# Reading a nanobody interface on a YcgL domain

The binder covers a patch of helix, loop and strand on the YcgL domain-containing protein KDI36_19615 from Gammaproteobacteria, where nonpolar side chains lie beside charged ones.

Target sequence: MSRILCDVYKSSIKADLYIYVNRAEGLDRVPEALLKQFGSPALALTFELHAERRMAREDPAVVMQNLAAHGYHLQLPPADTWHG

Starting nanobody: EVQLVESGGGVVQPGGSLRLSCAASGSIFNAGLMAWYRQAPGKQRELVALITAGGQTLSADSVKGRFTISRVNAKDTVYLQMNSLRPEDTALYYCYMNSPSSGGSYEYWGQGTLVTVSS

Structure prediction before any mutation:
């Protein structure tokens, strides 16, 4: 059963924008253009990721797939974050 | 050698729509992050939207809800659907790719396609 130690970084410039990485690789596989959207990314959370992990806004299988294939997974702001 | 070729720019009235296309040549499109940048006269180049190799997207706040980036990997092509265009969207639009290679990653830029929003 596949299990990975997952780090979650928060964007310093865009609210509710997070990036998930495998701790073993850190941010090394994140494209520079994408990192620019995070400003000074700050580690917000570390957790053990596996296919049965309950996650509020993300599908753990999709996260694991993106980490394996590309080295990162974005968590986007909720679509309804408008304010006047 | 990778080349990015944009098309679909033109002149459009405010409130109108355009669809930009960027065709990539070379073997590394599927692994690359693709993006659209724009540069208005006298301003710095700014990110408009990006799409990851995994298909996740991020847009600048100024175009959120109006512009949609997409990619079709079978065609090595990225698109920018621009709706509800405004005069401040007038700019030269550049296709961008950041693709992994041994020892790091490479950036590739297109030549740009001009979008003019004017009545």
């Amino acid at each position: 059963m596949s299990r990975i130690l997952c780090d979650v970084y928060k964007s310093s410039i865009k609210a509710d924008l997070y990036i998930y990485v495998n701790r073993a690789e850190g941010l090394d596989r994140v494209p520079e253009a994408l990192l620019k959207q995070f400003g000074s990314p700050a580690l917000a959370l570390t957790f053990e990721l596996h296919a049965e992990r309950r996650m509020a806004r993300e599908d753990p299988a999709v996260v694991m797939q993106n980490l394996a294939a590309h080295g990162y997974h974005l968590q986007l702001p909720p679509a309804d974050t408008w304010h006047g | 050698e990778v080349q990015l070729v944009e098309s679909g720019g033109g002149v459009v009235q405010p409130g109108g729509s355009l669809r930009l296309s960027c065709a990539a040549s070379g073997s590394i499109f599927n692994a690359g992050l693709m993006a659209w940048y724009r540069q208005a006269p006298g301003k710095q180049r700014e990110l408009v939207a990006l799409i990851t190799a995994g298909g996740q997207t991020l847009s600048a706040d100024s175009v959120k809800g109006r512009f949609t980036i997409s990619r079709v990997n079978a065609k090595d092509t990225v698109y920018l659907q621009m709706n509800s265009l405004r005069p401040e969207d007038t700019a030269l639009y550049y296709c961008y790719m950041n693709s992994p290679s041994s020892g790091g990653s490479y950036e590739y830029w297109g030549q740009g396609t001009l979008v003019t929003v004017s009545s």

All structures and shifts in binding described here come from computation, not experiment. Numbering runs sequentially along each chain, without an antibody scheme. Every change is in the binder, and each mutant is compared with its parent, the best design so far.

## The face over the target helix

Binder Leu33, Leu50 and Tyr96 together cover target Pro31, Ala33 and Leu34, while binder Gly54 grazes target Asn66 and His70. Would L33F, L50Y, G54T and Y96W strengthen the grip?

Result: No, the predicted grip weakens, and no reliable pose emerges. All four residues grow, so crowding is plausible, but no single change can be blamed.

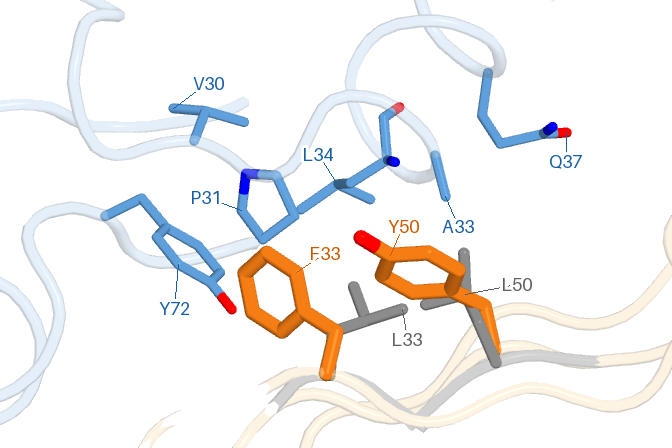
L33F and L50Y are overlaid on the parent's pose near target Pro31 and Leu34, with old side chains gray, new ones orange and target residues blue. These views use one predicted model apiece and draw its polar contacts as dashes; the text goes by what most predictions agree on, which may be fewer bonds.

In CDR2, Gln56 hydrogen-bonds to the backbone of target Leu74, and binder Leu58 rests against target Lys14, Leu17 and Gln37. Is the Q56H, L58S mutant an upgrade or a downgrade?

Result: A predicted downgrade, with no dependable placement. Histidine may miss the hydrogen bond, and serine offers less nonpolar surface.

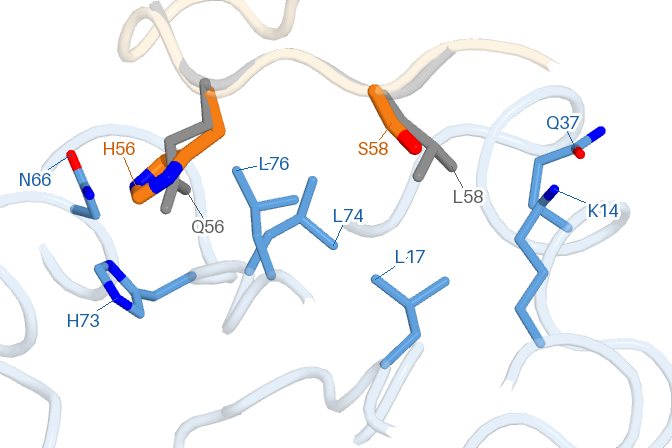
Q56H and L58S are overlaid on the parent's pose near target Leu17, Gln37 and Leu74.

## The CDR3 loop

Binder Ser102 has no steady partner on the target. Is binding better after S102R, or not?

Result: Not better; predicted binding is about the same, and the parent stays. Arginine finds no lasting contact either, which probably explains the flat outcome.

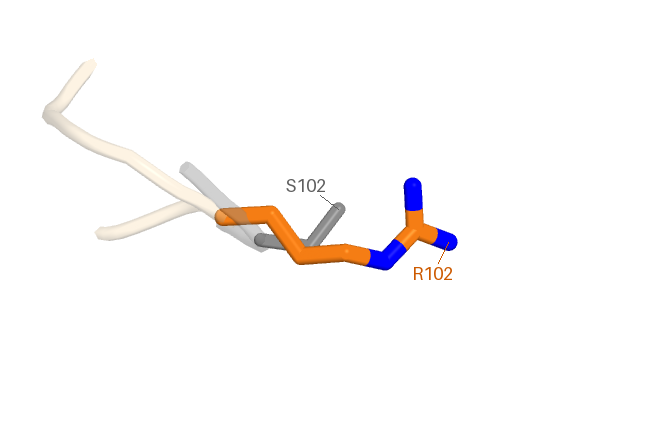
S102R is shown with no target residue close enough to draw.

Nearby, binder Pro100 also lacks a steady contact. Does P100R raise binding?

Result: It does in the prediction, and this mutant becomes the parent. Arg100 hydrogen-bonds to the backbone of target Asp28 and lies against target Arg29. Its reach and hydrogen bonding apparently outweigh the cost of bringing two positive charges together.

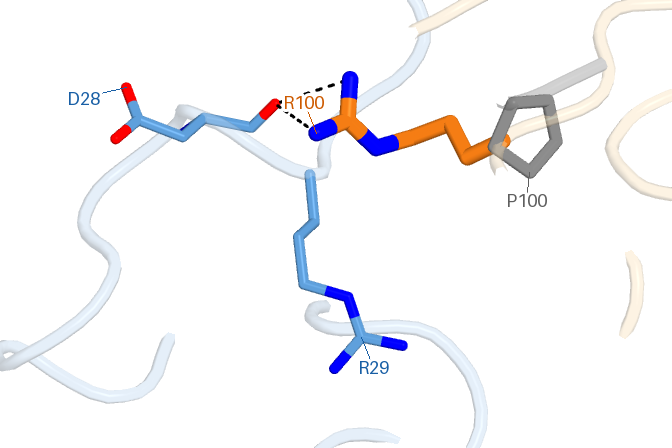
P100R is shown beside target Asp28 and Arg29.

## CDR2 and its neighbours

Binder Leu58 touches target Lys14, Leu17 and Gln37, while Ser101 in CDR3 has no regular partner. How would you characterise the effect of L58W with S101T?

Result: Favourable: predicted binding improves greatly, and both changes carry forward. The pose shifts, with Trp58 meeting target Gln37 and the tail residues Trp82, His83 and Gly84. Binder Leu50 also reaches target Trp82, whereas Thr101 only brushes target Asp28 and Arg29. The broad indole ring may give the tail a platform, though this pair cannot separate the two changes.

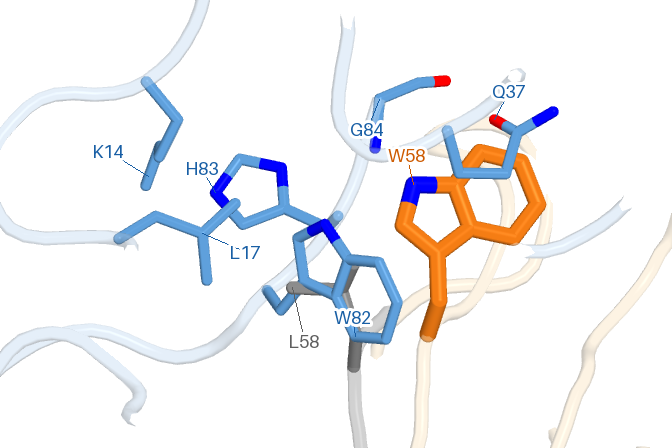
L58W is shown with target Gln37, Trp82, His83 and Gly84.

Binder Trp58 now holds that tail, and binder Arg100 runs along target Asp28 to Glu32, forming a salt bridge with the latter. Is binding worse or better with W58L and R100P?

Result: Far worse, as modelled. The pose shifts, Leu58 touches only target Leu17 and Gln37, and Pro100 has no steady contact. The binder appears to lose two anchors at once.

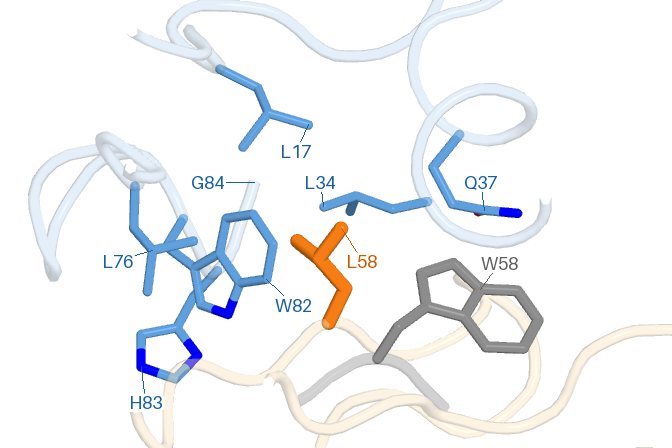
W58L is shown with target Leu17, Gln37 and Trp82.

Binder Leu50 presses against target Gln37 and Trp82, and binder Thr57 skims that same tryptophan. Would L50V with T57D strengthen the grip?

Result: No, the computed grip is much weaker, and the pose is uncertain. Valine may fall short of its partners, while aspartate may place a poorly solvated charge beside an aromatic ring.

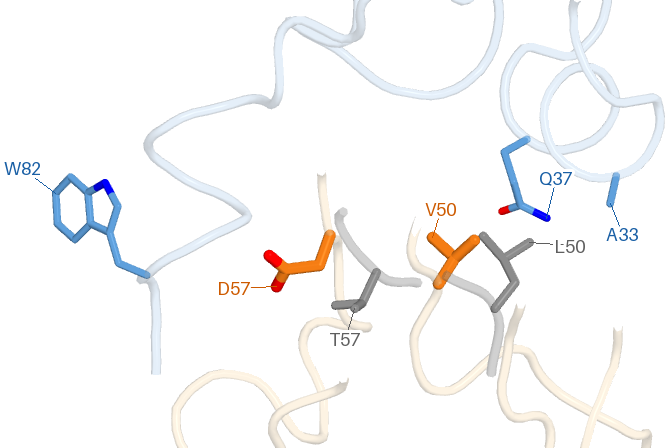
L50V and T57D are shown with target Ala33, Gln37 and Trp82.

Binder Thr52 lightly touches target Leu34, Tyr72, Leu74 and Trp82. Is T52R an upgrade or a downgrade?

Result: A large predicted downgrade, without a trustworthy pose. This mostly nonpolar space probably cannot accommodate a long, charged side chain.

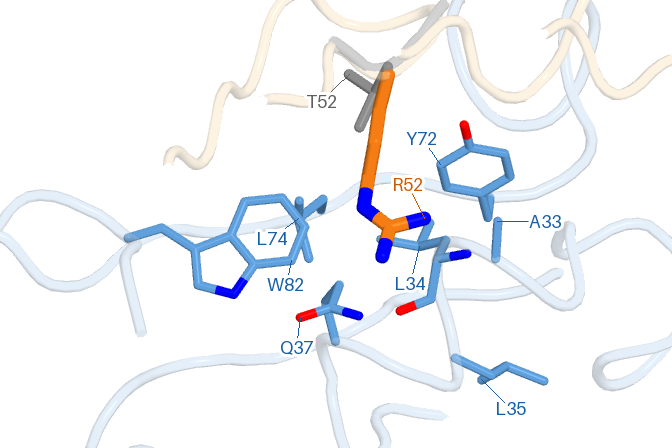
T52R is overlaid on the parent's pose among target Leu34, Tyr72, Leu74 and Trp82.

Beyond the lightly engaged Thr52, binder Ala53 meets target His70, binder Gln56 meets target Leu74 and Leu76, and binder Trp58 holds the tail. Is binding better after T52Q, A53P, Q56N and W58L, or not?

Result: It is predicted to be far worse. Gln52 gains a hydrogen bond to target Tyr72, Pro53 keeps target His70, and Asn56 keeps the backbone bond to target Leu74. Leu58, however, loses target Gln37, His83 and Gly84, which may outweigh the gain.

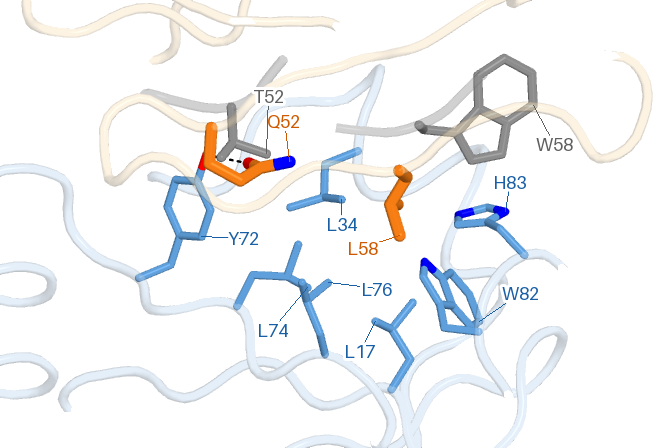
W58L and T52Q are shown with target Tyr72, Leu74 and Trp82.

In the parent, Trp58 spans target Gln37, Trp82, His83 and Gly84. Does W58L alone raise binding?

Result: It doesn't; it sharply lowers predicted binding. Leu58 reaches target Leu17, Gln37 and Trp82 but misses the last two tail residues, and binder Leu50 leaves target Trp82. This isolates the value of Trp58, whose broad ring seems to support the packing around it.

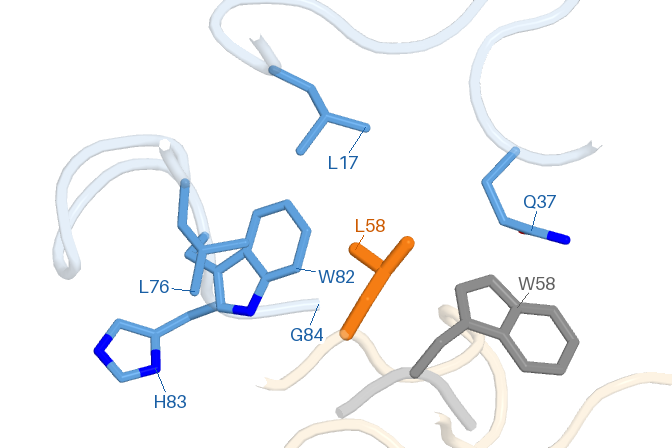
W58L is shown with target Gln37, Trp82, His83 and Gly84.

## Across the three binding loops

Binder Leu33, Asn98 and Arg100 line the target stretch from Asp28 to Leu34, with Asn98 and Arg100 hydrogen-bonding to its backbone. Binder Ser59 shares a backbone hydrogen bond with target Gly84. How would you characterise L33H, S59N, N98D and R100Y together?

Result: Unfavourable: predicted binding suffers badly, and no clear pose forms. Aspartate's side chain cannot donate hydrogen bonds, tyrosine cannot form a salt bridge, and histidine is more polar than leucine. Any of these could contribute.

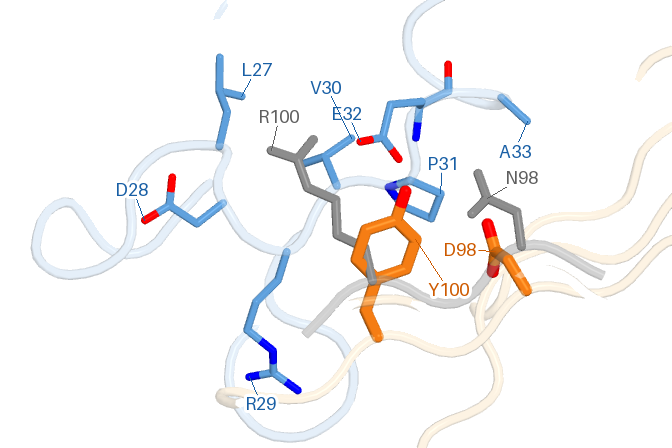
R100Y and N98D are overlaid on the parent's pose near target Asp28, Glu32 and Ala33.

Binder Leu33 covers target Pro31, Ala33 and Leu34. Binder Ala53 and Ser59 meet target His70 and Gly84 respectively, and binder Ser102 now grazes target Arg29. Is binding worse or better with L33V, A53P, S59D and S102R?

Result: Better, by prediction, and all four join the parent. Val33 retains target Pro31 and Leu34, and Pro53 stays on target His70. The Asp59 backbone bonds to both target Trp82 and Gly84, while Arg102 forms a salt bridge with target Glu25 despite the nearby target Arg29. S102R was neutral earlier, so the shifted pose may have brought a partner within reach, but its share of the gain is unknown.

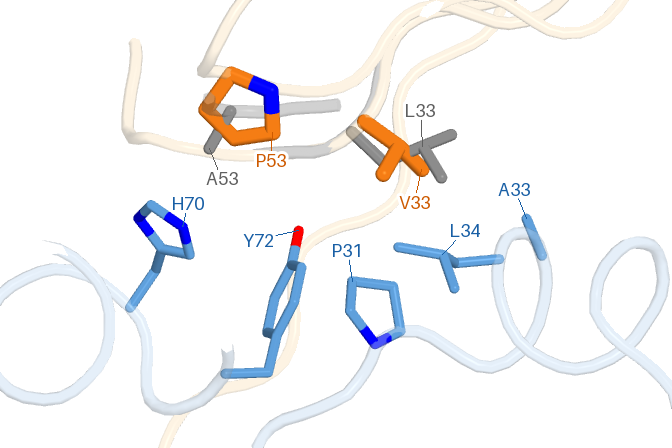
L33V and A53P are shown with target Pro31, Leu34 and His70.

Binder Thr57 skims target Trp82, and binder Tyr96 touches target Ala33. Binder Arg100 and Arg102 pair with target Glu32 and Glu25 respectively. Would T57F, Y96F, R100E and R102A strengthen the grip?

Result: No, the expected grip weakens greatly, leaving no reliable pose. A likely reason is that both salt bridges go and a negative charge now faces acidic target residues.

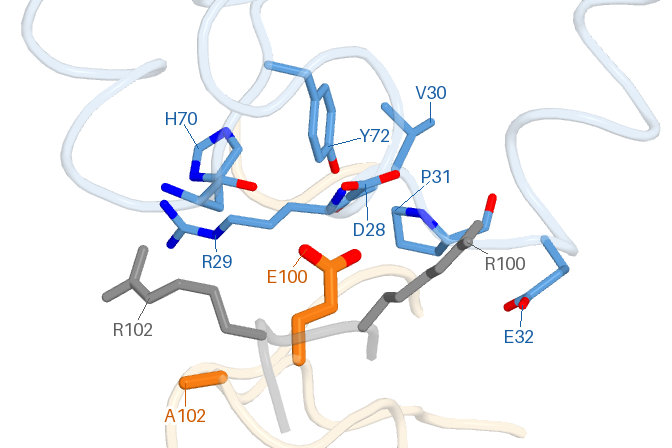
R100E and R102A are overlaid on the parent's pose near target Asp28, Arg29 and Glu32.

Binder Trp58 lies against the target's tail while binder Asp59 bonds to its backbone. Is the W58L, D59S mutant an upgrade or a downgrade?

Result: A steep predicted downgrade. Leu58 keeps only target Gln37 and Trp82, Ser59 merely brushes target Lys14, and binder Asp61 loses its hydrogen bond to target His83. Serine bonded to the tail when tryptophan was its neighbour, suggesting that these bonds depend on the ring.

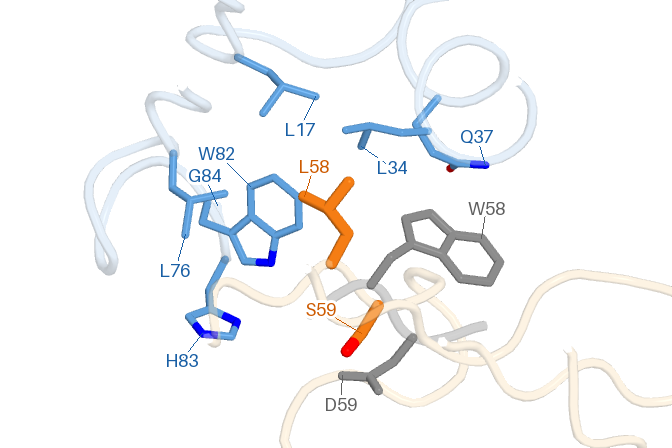
W58L and D59S are shown with target Trp82, His83 and Gly84.

Binder Val33 covers target Pro31 and Leu34, binder Trp58 holds the tail, and binder Arg100 and Arg102 engage the target's charged loop. Is binding better after V33E, W58I, R100S and R102K, or not?

Result: It is computed to be much worse, with the placement unresolved. Lysine preserves a charge, but glutamate on a nonpolar patch and smaller residues at both anchors are all plausible liabilities.

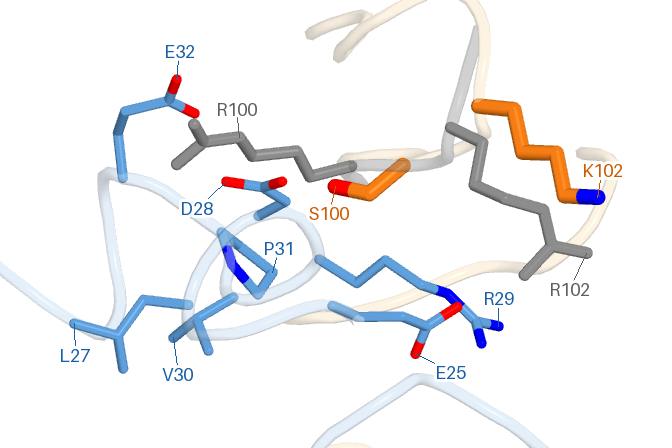
R100S and R102K are overlaid on the parent's pose near target Glu25, Asp28 and Glu32.

Binder Asn30 in CDR1, Gly54 in CDR2 and Gly103 in CDR3 have no steady contacts, and binder Ser99 just reaches target Pro31. Do N30S, G54P, S99G and G103S raise binding?

Result: They do in the prediction, and all are kept. Pro54 grazes target Asn66 and His70, Gly99 still brushes target Pro31, and neither new serine finds a partner. Binder Tyr96 and Arg100 even lose some contact, so the contacts do not explain the gain. Altered loop flexibility is one possibility.

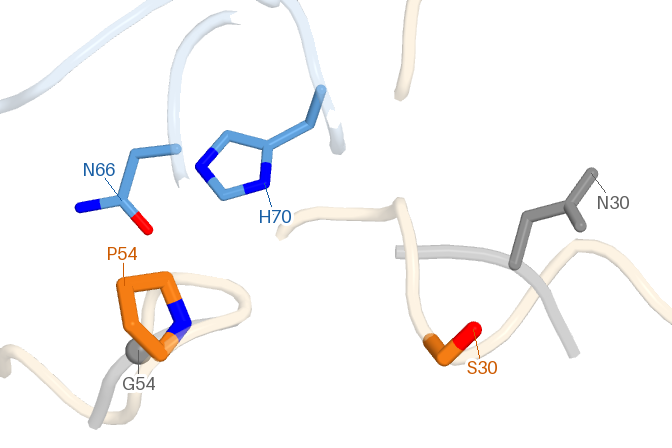
G54P and N30S are shown with target Asn66 and His70.

## The whole interface

This last mutant is the best design overall, with a confidently modelled interface and far better predicted binding than the start.

Final nanobody: EVQLVESGGGVVQPGGSLRLSCAASGSIFSAGVMAWYRQAPGKQRELVALITPPGQTWDADSVKGRFTISRVNAKDTVYLQMNSLRPEDTALYYCYMNGRTRSGSYEYWGQGTLVTVSS

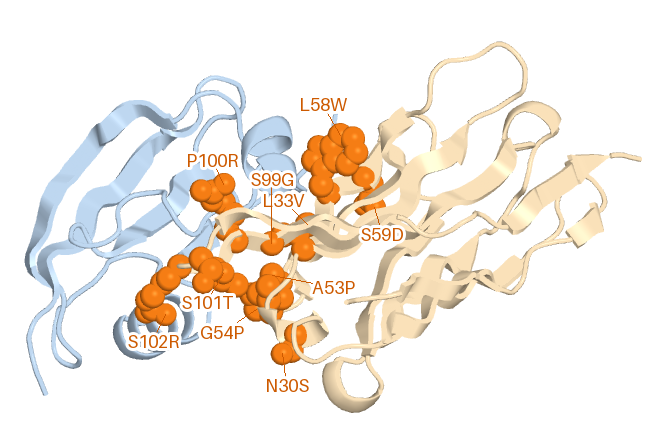
The final complex shows the target in pale blue and the binder in pale orange, with side chains that differ from the start as orange spheres.

The predictions favour two binder anchors, each supported by a single-change mutant: tryptophan at 58 against target Gln37 and the tail, and arginine at 100 along the target loop from Asp28. Binder Asp59 and Asp61 add hydrogen bonds to the tail, and binder Arg102 pairs with target Glu25 when the pose allows.

On less direct evidence, they favour modest nonpolar side chains at binder positions 33, 50 and 53, with binder Gln56 and Asn98 hydrogen-bonding to the target's backbone. They disfavour arginine at 52 and shrinking Trp58. Combined changes also caution against crowding the target helix, putting charge on its nonpolar face, or turning an acidic side chain toward target Asp28 and Glu32.